The target is a barstar (barnase inhibitor) domain-containing protein from Bacteroidota.

Target sequence: MALILENTNQVEFHSDLNNLISPFKEKFKSLNWLVAEQDYLILDSSDSKFTNKINLDSDFFQFDGHELLDILEGHNIQFNWGIFCGMTNRLNYIREEDLPFADGNSRIWSHPDEFFYSNSEIEIICFDSSLTVLKFRDHKIEESWRRVFTDAKKLEK

Starting minibinder sequence: GKEERRQELLARRDEILEQYEVVRAKLSAARRALRQAKADNDGSAEGKKEIERLKKLIAKYKKQRKELQEELDVVLKQIEEVEAQ

Folding the sequences together gives this model.
């Protein structure tokens, strides 16, 4: 089930990931994250070395959850686009044509129960600077998240 | 003065952000076009050339985006320095 957050004052902007992940931060840290179709700006001046650590030309990144959380907490990053797949196992090999995408992908809306990966526990889609979609395989985590983000709506098919 | 310099830097930041939005829109359009070209590809030389053209265009826009982020980093640091005076 896809949950959509848009037009809300519960976050400062649609992809305020540090705020959005706070109800499941320990689970976030335990997962291996694929980040794909990322389009972001870094809005703080504190560390140009971060831009060298992240190859802006890359089609995707993989981080363990501690690494990704450190990046998100350490910087003011605005994701206009980005697909975050939190998986129990790191992917060993990813072909470019197999990367998840959101821009122009009608399946996000027509098949809201589908995850990009069968081993994803949590998926987050930052969509066009306008809304964020979250999916949780574990319903207990989903309910905990919804109690905090009460403005979130279920995506209707 | 300090305030004049600050206003010049803020204007430059806003210009960079506007340029970023233009590049972001072009990159999004090019990515959508590439997906369509791959879906339409019948294996012809013309289809393959279009895919390669779009890949090069996407690489060009990614480079422009990276350069804008680097330029933004400089301006943000200069604003921070002026505000610390």
């Amino acid at each position: 089930m896809a949950l959509i957050l848009e037009n809300t004052n519960q976050v400062e902007f649609h992809s305020d990931l540090n705020n959005l992940i706070s109800p499941f931060k320990e689970k976030f840290k335990s997962l291996n994250w694929l980040v794909a179709e990322q389009d972001y700006l870094i809005l703080d001046s504190s560390d140009s070395k971060f831009t060298n650590k992240i190859n802006l030309d890359s089609d995707f990144f993989q981080f363990d959850g501690h690494e990704l959380l450190d990046i998100l907490e350490g910087h003011n990053i605005q994701f206009n686009w980005g697909i975050f797949c939190g998986m129990t196992n790191r992917l060993n090999y990813i072909r470019e044509e197999d990367l998840p995408f959101a821009d122009g992908n009608s399946r996000i809306w027509s098949h809201p129960d589908e995850f990009f990966y069968s081993n994803s526990e949590i998926e987050i889609i930052c969509f066009d600077s306008s809304l964020t979609v979250l999916k949780f395989r574990d319903h207990k985590i989903e309910e905990s998240w919804r109690r905090v983000f009460t403005d979130a709506k279920k995506l209707e098919k | 003065g300090k305030e004049e310099r600050r206003q010049e830097l803020l204007a430059r930041r806003d210009e960079i952000l506007e340029q970023y939005e233009v590049v972001r829109a072009k990159l999004s359009a090019a990515r959508r076009a590439l997906r369509q070209a791959k879906a339409d590809n019948d294996g012809s030389a013309e289809g393959k050339k279009e895919i390669e053209r779009l890949k090069k265009l996407i690489a060009k826009y990614k480079k422009q985006r990276k350069e804008l982020q680097e330029e933004l980093d400089v301006v943000l640091k200069q604003i921070e320095e002026v505000e610390a005076q």

All structures and binding outcomes here are computed predictions, not experimental measurements.

## Variant 1: R31V

Arg31, on the binder's first helix, only grazes the target's Gln38. R31V is predicted to leave the design about as good a binder, and is not kept. Valine makes no lasting contact, and binder Lys62 and Arg65 lose hydrogen bonds to the target's backbone. Arg31 probably contributes little.

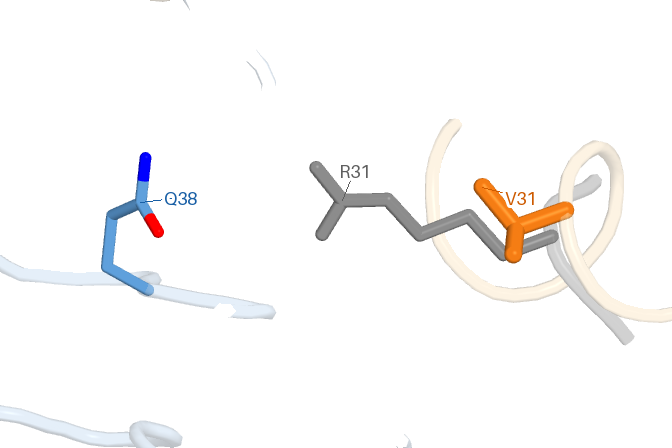
R31V, with the old side chain in gray, the new one in orange and the target's Gln38 in blue. In every panel, a dashed line is a polar contact in that particular model; the discussion ignores those that don't recur across predictions.

## Variant 2: R31Q

R31Q replaces the same arginine, beside target Gln38, with a neutral polar residue. The predicted effect on binding is neutral, so arginine stays. Like valine, glutamine finds no stable partner, and the same backbone hydrogen bonds disappear at no apparent cost.

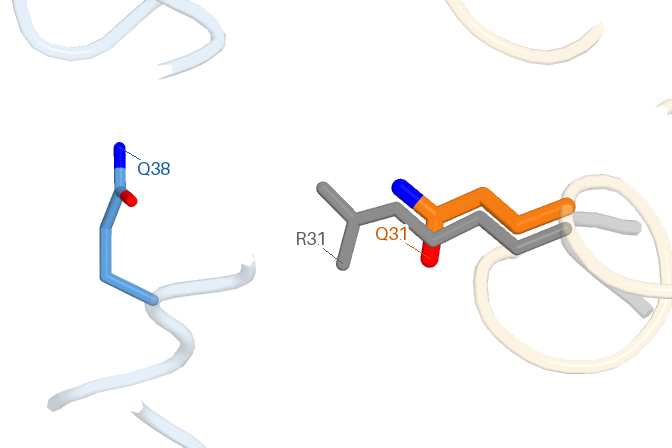
R31Q beside the target's Gln38.

## Variant 3: L76S

Leu76, on the binder's second helix, rests against target Leu43. L76S is a setback for predicted binding and is dropped. Serine touches target Ser45 instead, and this small polar side chain probably cannot replace the hydrophobic contact between two leucines.

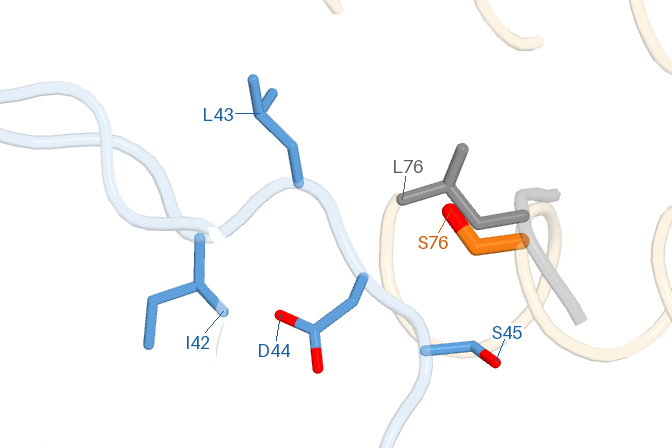
L76S with target residues Ile42, Leu43, Asp44 and Ser45.

## Variant 4: L72R

Leu72, on the binder's second helix, lightly touches the target strand at Leu41 and Ile42, and the adjoining Leu43. The L72R variant is predicted to bind far less tightly than the best design so far, and is discarded. No reliable model of the complex emerges, so its contacts are unknown. A long, charged side chain may be hard to accommodate beside these hydrophobic residues.

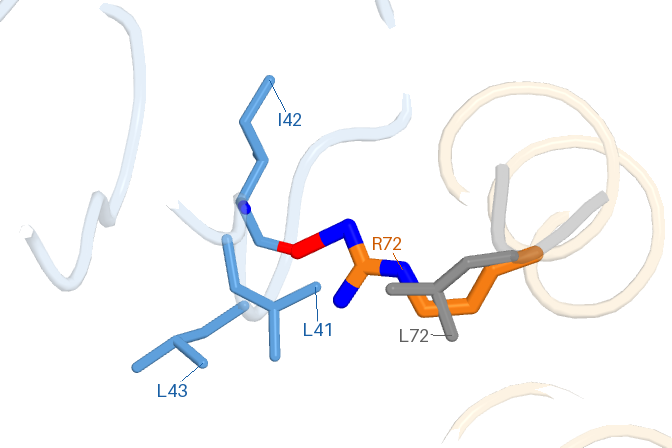
L72R near the target's Leu41, Ile42 and Leu43.

## Variant 5: Q69F

Gln69, on the binder's second helix, hydrogen-bonds to the backbone of target Ile42 and lies against Ile42 and Leu56. When Q69F is applied, binding is expected to weaken, so glutamine stays. Phenylalanine retains only the Leu56 contact. Its ring cannot supply the hydrogen bond, a loss that seems to outweigh gains elsewhere, including binder Leu17 meeting target Leu41.

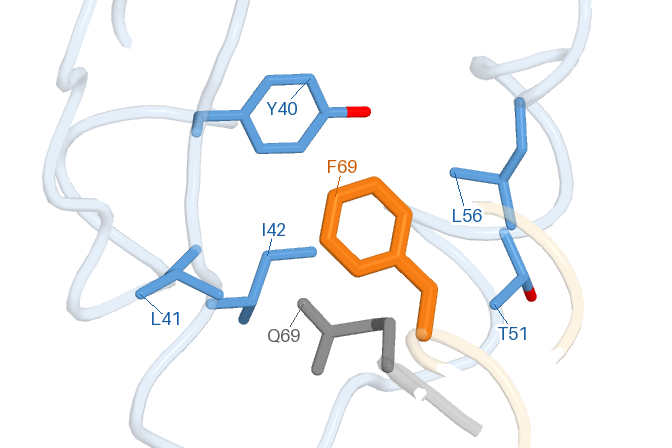
Q69F among target residues Tyr40, Leu41, Ile42, Thr51 and Leu56.

## Variant 6: E80N

Glu80, late in the binder's second helix, hydrogen-bonds to target Ser45. E80N leaves predicted binding about the same and is not carried forward. Asparagine also bonds to Ser45, suggesting that a polar group suffices here without a charge.

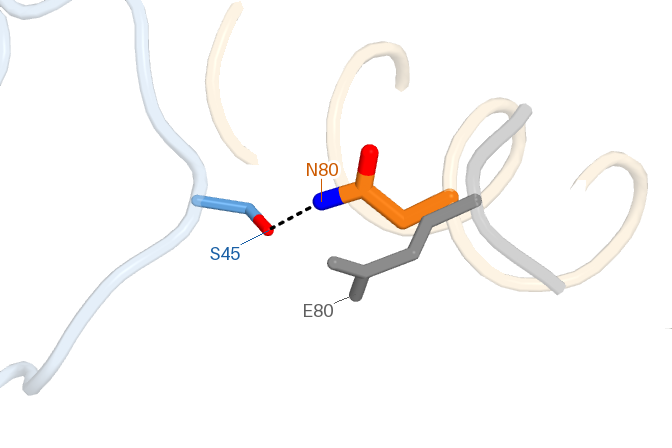
E80N beside the target's Ser45.

## Variant 7: Q69W

Q69W replaces the binder glutamine that bonds to the target's Ile42 backbone and touches Leu56. The computed effect is unfavorable for binding, and the mutation is dropped. Tryptophan lies against target Tyr40 and Leu56 and hydrogen-bonds to the Tyr40 backbone. Both aromatic replacements give up Ile42, which suggests that this particular contact matters.

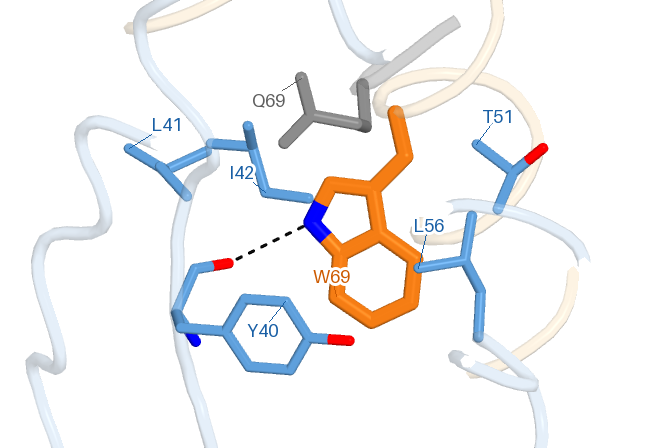
Q69W among target residues Tyr40, Leu41, Ile42, Thr51 and Leu56.

## Variant 8: Y20G

Tyr20, on the binder's first helix, sits against target Leu41 and hydrogen-bonds to Asp39, Asp39's neighbor Tyr40 (through its backbone) and Asn80. Y20G is a predicted setback and is not kept. Glycine holds none of these contacts. Removing the side chain probably leaves a gap over Leu41, and glycine may also destabilize the helix.

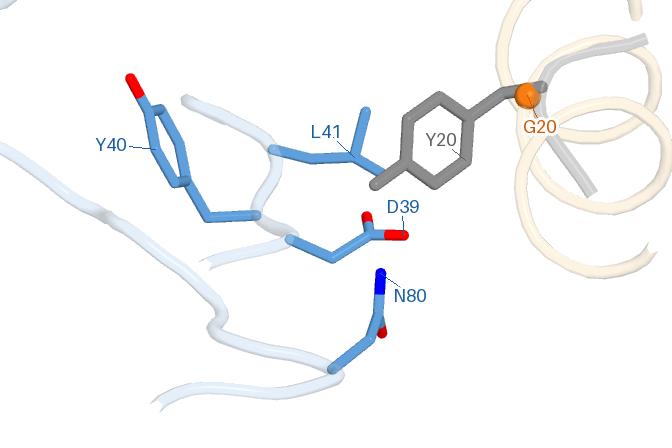
Y20G with the target's Asp39, Tyr40, Leu41 and Asn80.

## Variant 9: E52A

Glu52, on the binder's second helix, has no persistent contact with the target. The E52A variant is modelled to bind about as tightly as the best design so far, which stays unchanged. Alanine has no partner either, so the position is probably too remote to matter much. Binder Arg65 and Gln69 lose contact with target Leu56 without evident penalty.

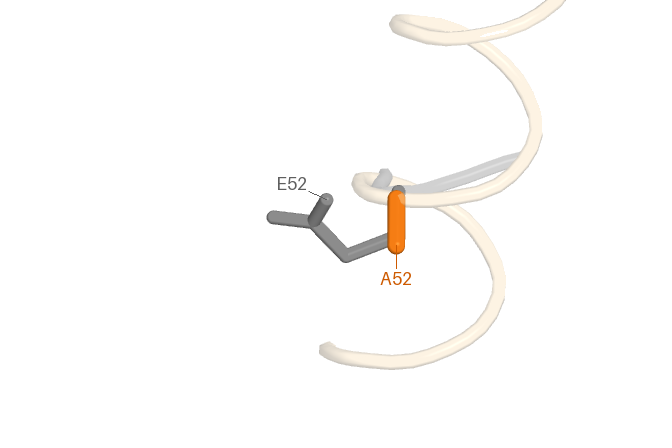
E52A, with no target residue near enough to be drawn.

## Variant 10: R31Y

R31Y puts an aromatic ring where binder Arg31 brushes target Gln38. Binding is expected to persist largely unchanged, and arginine is retained. Tyrosine only skims target Asp59, while binder Arg65 loses its bond to the target's Leu56 backbone. Such different replacements faring alike suggests that position 31 is peripheral.

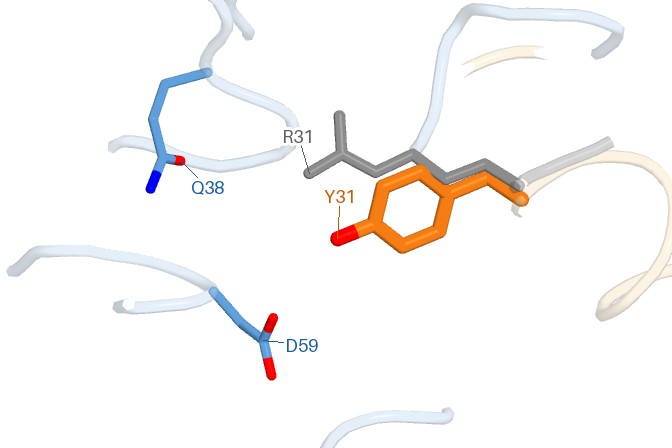
R31Y with the target's Gln38 and Asp59.

## Variant 11: R24T

Arg24, on the binder's first helix, lies against target Asp39 and Asn80 and forms a salt bridge with Asp128. R24T is predicted to leave a much weaker binder and is discarded. The variant cannot be placed on the target with confidence. Threonine presumably lacks the reach and positive charge that suit this acidic patch.

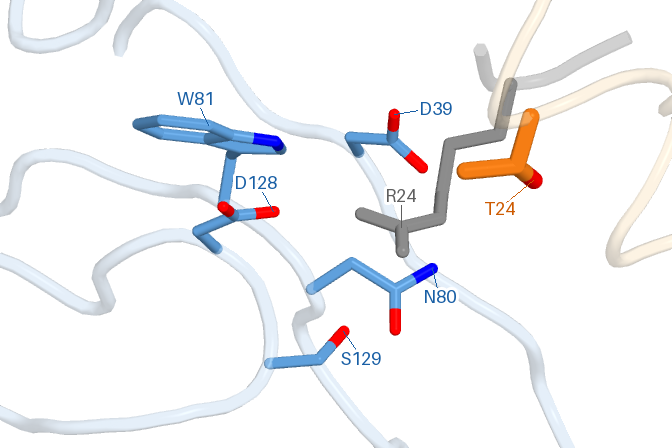
R24T with target residues Asp39, Asn80, Trp81, Asp128 and Ser129.

## Variant 12: K66R

Lys66, on the binder's second helix, leans on Leu56 in a target loop. The predicted effect of K66R is favorable for binding, and this variant becomes the best design so far. Arginine keeps the Leu56 contact and adds a salt bridge to target Asp57, probably because its broad guanidinium group reaches the carboxylate more readily. Elsewhere, binder Glu80 settles against target Ser45, and binder Arg65 loses its bond to the Leu56 backbone.

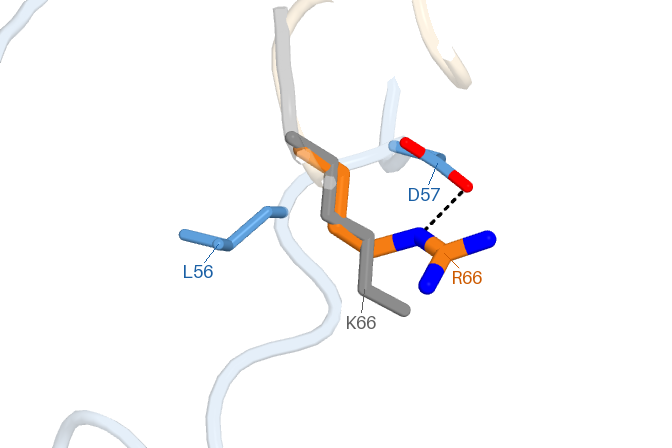
K66R beside the target's Leu56 and Asp57.

## Variant 13: R35H

In the design carrying K66R, Arg35 on the binder's first helix forms a salt bridge with target Glu37, touches Phe101 and hydrogen-bonds to the Asp103 backbone. R35H is a neutral change in predicted binding and is not adopted. Histidine keeps only the Phe101 contact. New interactions elsewhere, including a salt bridge from binder Lys55 to target Glu96, may compensate.

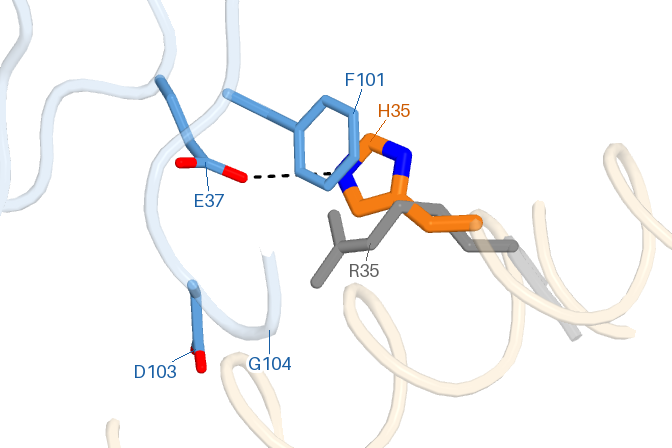
R35H with the target's Glu37, Phe101, Asp103 and Gly104.

## Variant 14: S28H

Ser28, on the binder's first helix, hydrogen-bonds to target Asp103. The S28H variant is predicted to bind about as tightly as the best design so far, and is not kept. Histidine bonds to target Asp39 and Asp103 and reaches Trp81. The added contacts bring no clear gain, perhaps because stripping water from the polar groups offsets them.

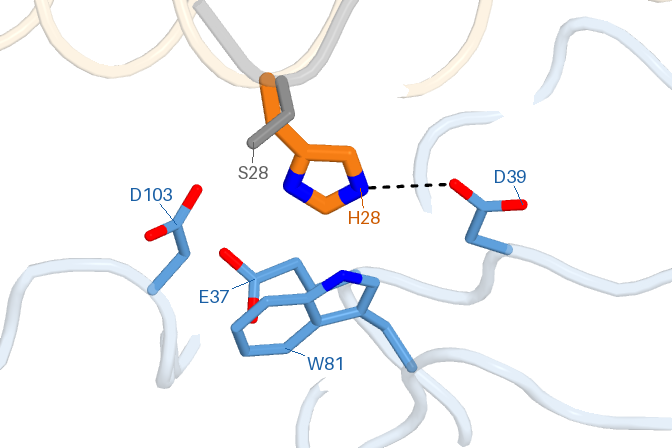
S28H among target residues Glu37, Asp39, Trp81 and Asp103.

## Variant 15: S28F

S28F exchanges the same serine, bonded to target Asp103, for a nonpolar ring. Binding is expected to strengthen, and the mutation joins K66R in the best design so far. Phenylalanine nestles against target Glu37, Asp39, Trp81 and Asp103. It likely fills the space beside Trp81 with a smaller desolvation cost than histidine. Binder Tyr20 also gains packing against Asp39, and binder Arg65 bonds to the target's Gln38 backbone.

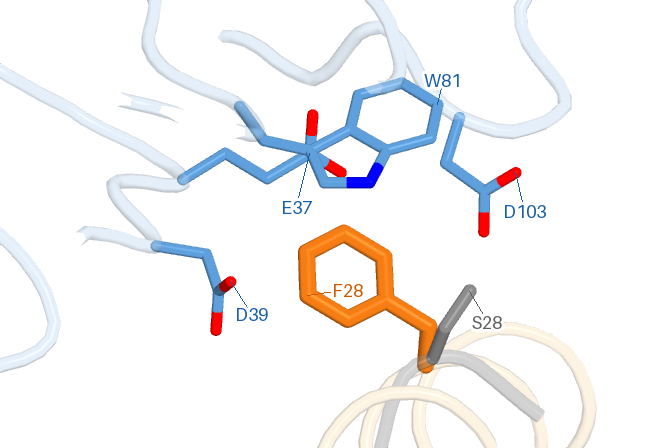
S28F among target residues Glu37, Asp39, Trp81 and Asp103.

## Variant 16: K63G

Lys63, on the binder's second helix, makes only glancing contact with target Asp57. K63G is predicted to leave an about equally good binder, so lysine stays. Glycine grazes Asp57 too, suggesting that the lysine side chain adds little to the interface.

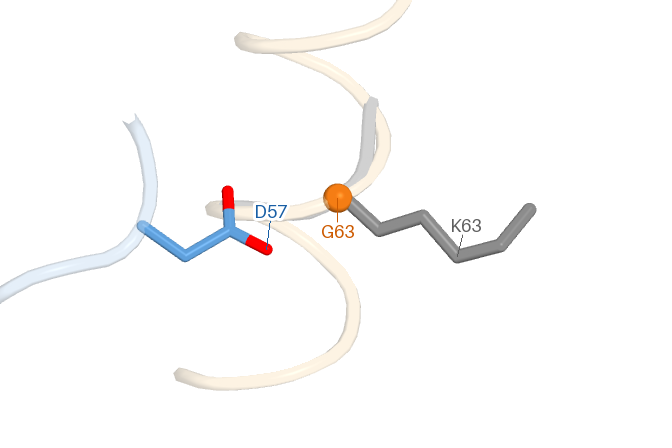
K63G near the target's Asp57.

## Variant 17: Y20H

In the best design so far, binder Tyr20 lies against target Asp39 and Leu41 and hydrogen-bonds to Asp39 and the Tyr40 backbone. The computed effect of Y20H is favorable for binding, and it is carried forward. Histidine retains only the Leu41 contact, so the contacts do not explain the gain. Taken with Y20G, the result suggests that covering Leu41 matters more than tyrosine's hydrogen bonds.

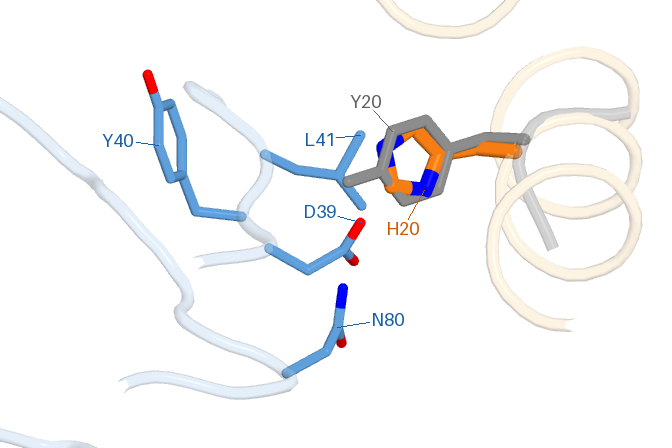
Y20H with the target's Asp39, Tyr40, Leu41 and Asn80.

## The best design overall

The best design combines Y20H, S28F and K66R. It is predicted to bind far better than the starting design, and its interface is modelled with confidence.

Final sequence: GKEERRQELLARRDEILEQHEVVRAKLFAARRALRQAKADNDGSAEGKKEIERLKKLIAKYKKQRRELQEELDVVLKQIEEVEAQ

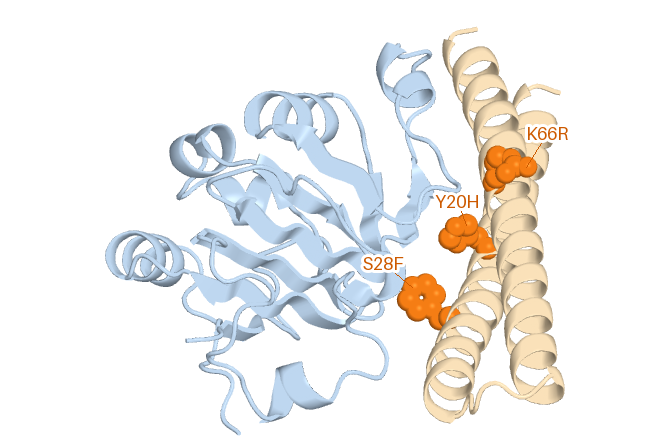
The whole final complex, with the target in pale blue, the binder in pale orange and the side chains changed by Y20H, S28F and K66R as orange spheres.

## What this target wants from a binder

The predictions favor a binder that covers the target's hydrophobic side chains and meets the surrounding aspartates with positive charge. On the binder's first helix, that means a ring at position 20, with histidine preferred to tyrosine, joining Leu17 over target Leu41. Position 24 favors arginine against target Asp39 and Asn80, and position 28 a nonpolar aromatic ring beside target Trp81. Binder Arg32 pairs with target Asp103, though no variant tests it.

On the second helix, the predictions favor arginine at 66 for target Leu56 and Asp57, and glutamine at 69 for the target's Ile42 backbone. Leucines at 72 and 76 suit the hydrophobic stretch from target Leu41 to Leu43. Binder Lys62 and Arg65, also untested, form salt bridges to target Asp59 and Asp39 respectively in the final model.

The largest predicted losses come from replacing binder Arg24 with threonine and from putting arginine at 72. Bulky aromatics at 69, serine at 76 and glycine at 20 are also disfavored. Binder positions 31, 35, 52, 63 and 80 tolerate the mutations tried, with no clear change in predicted binding.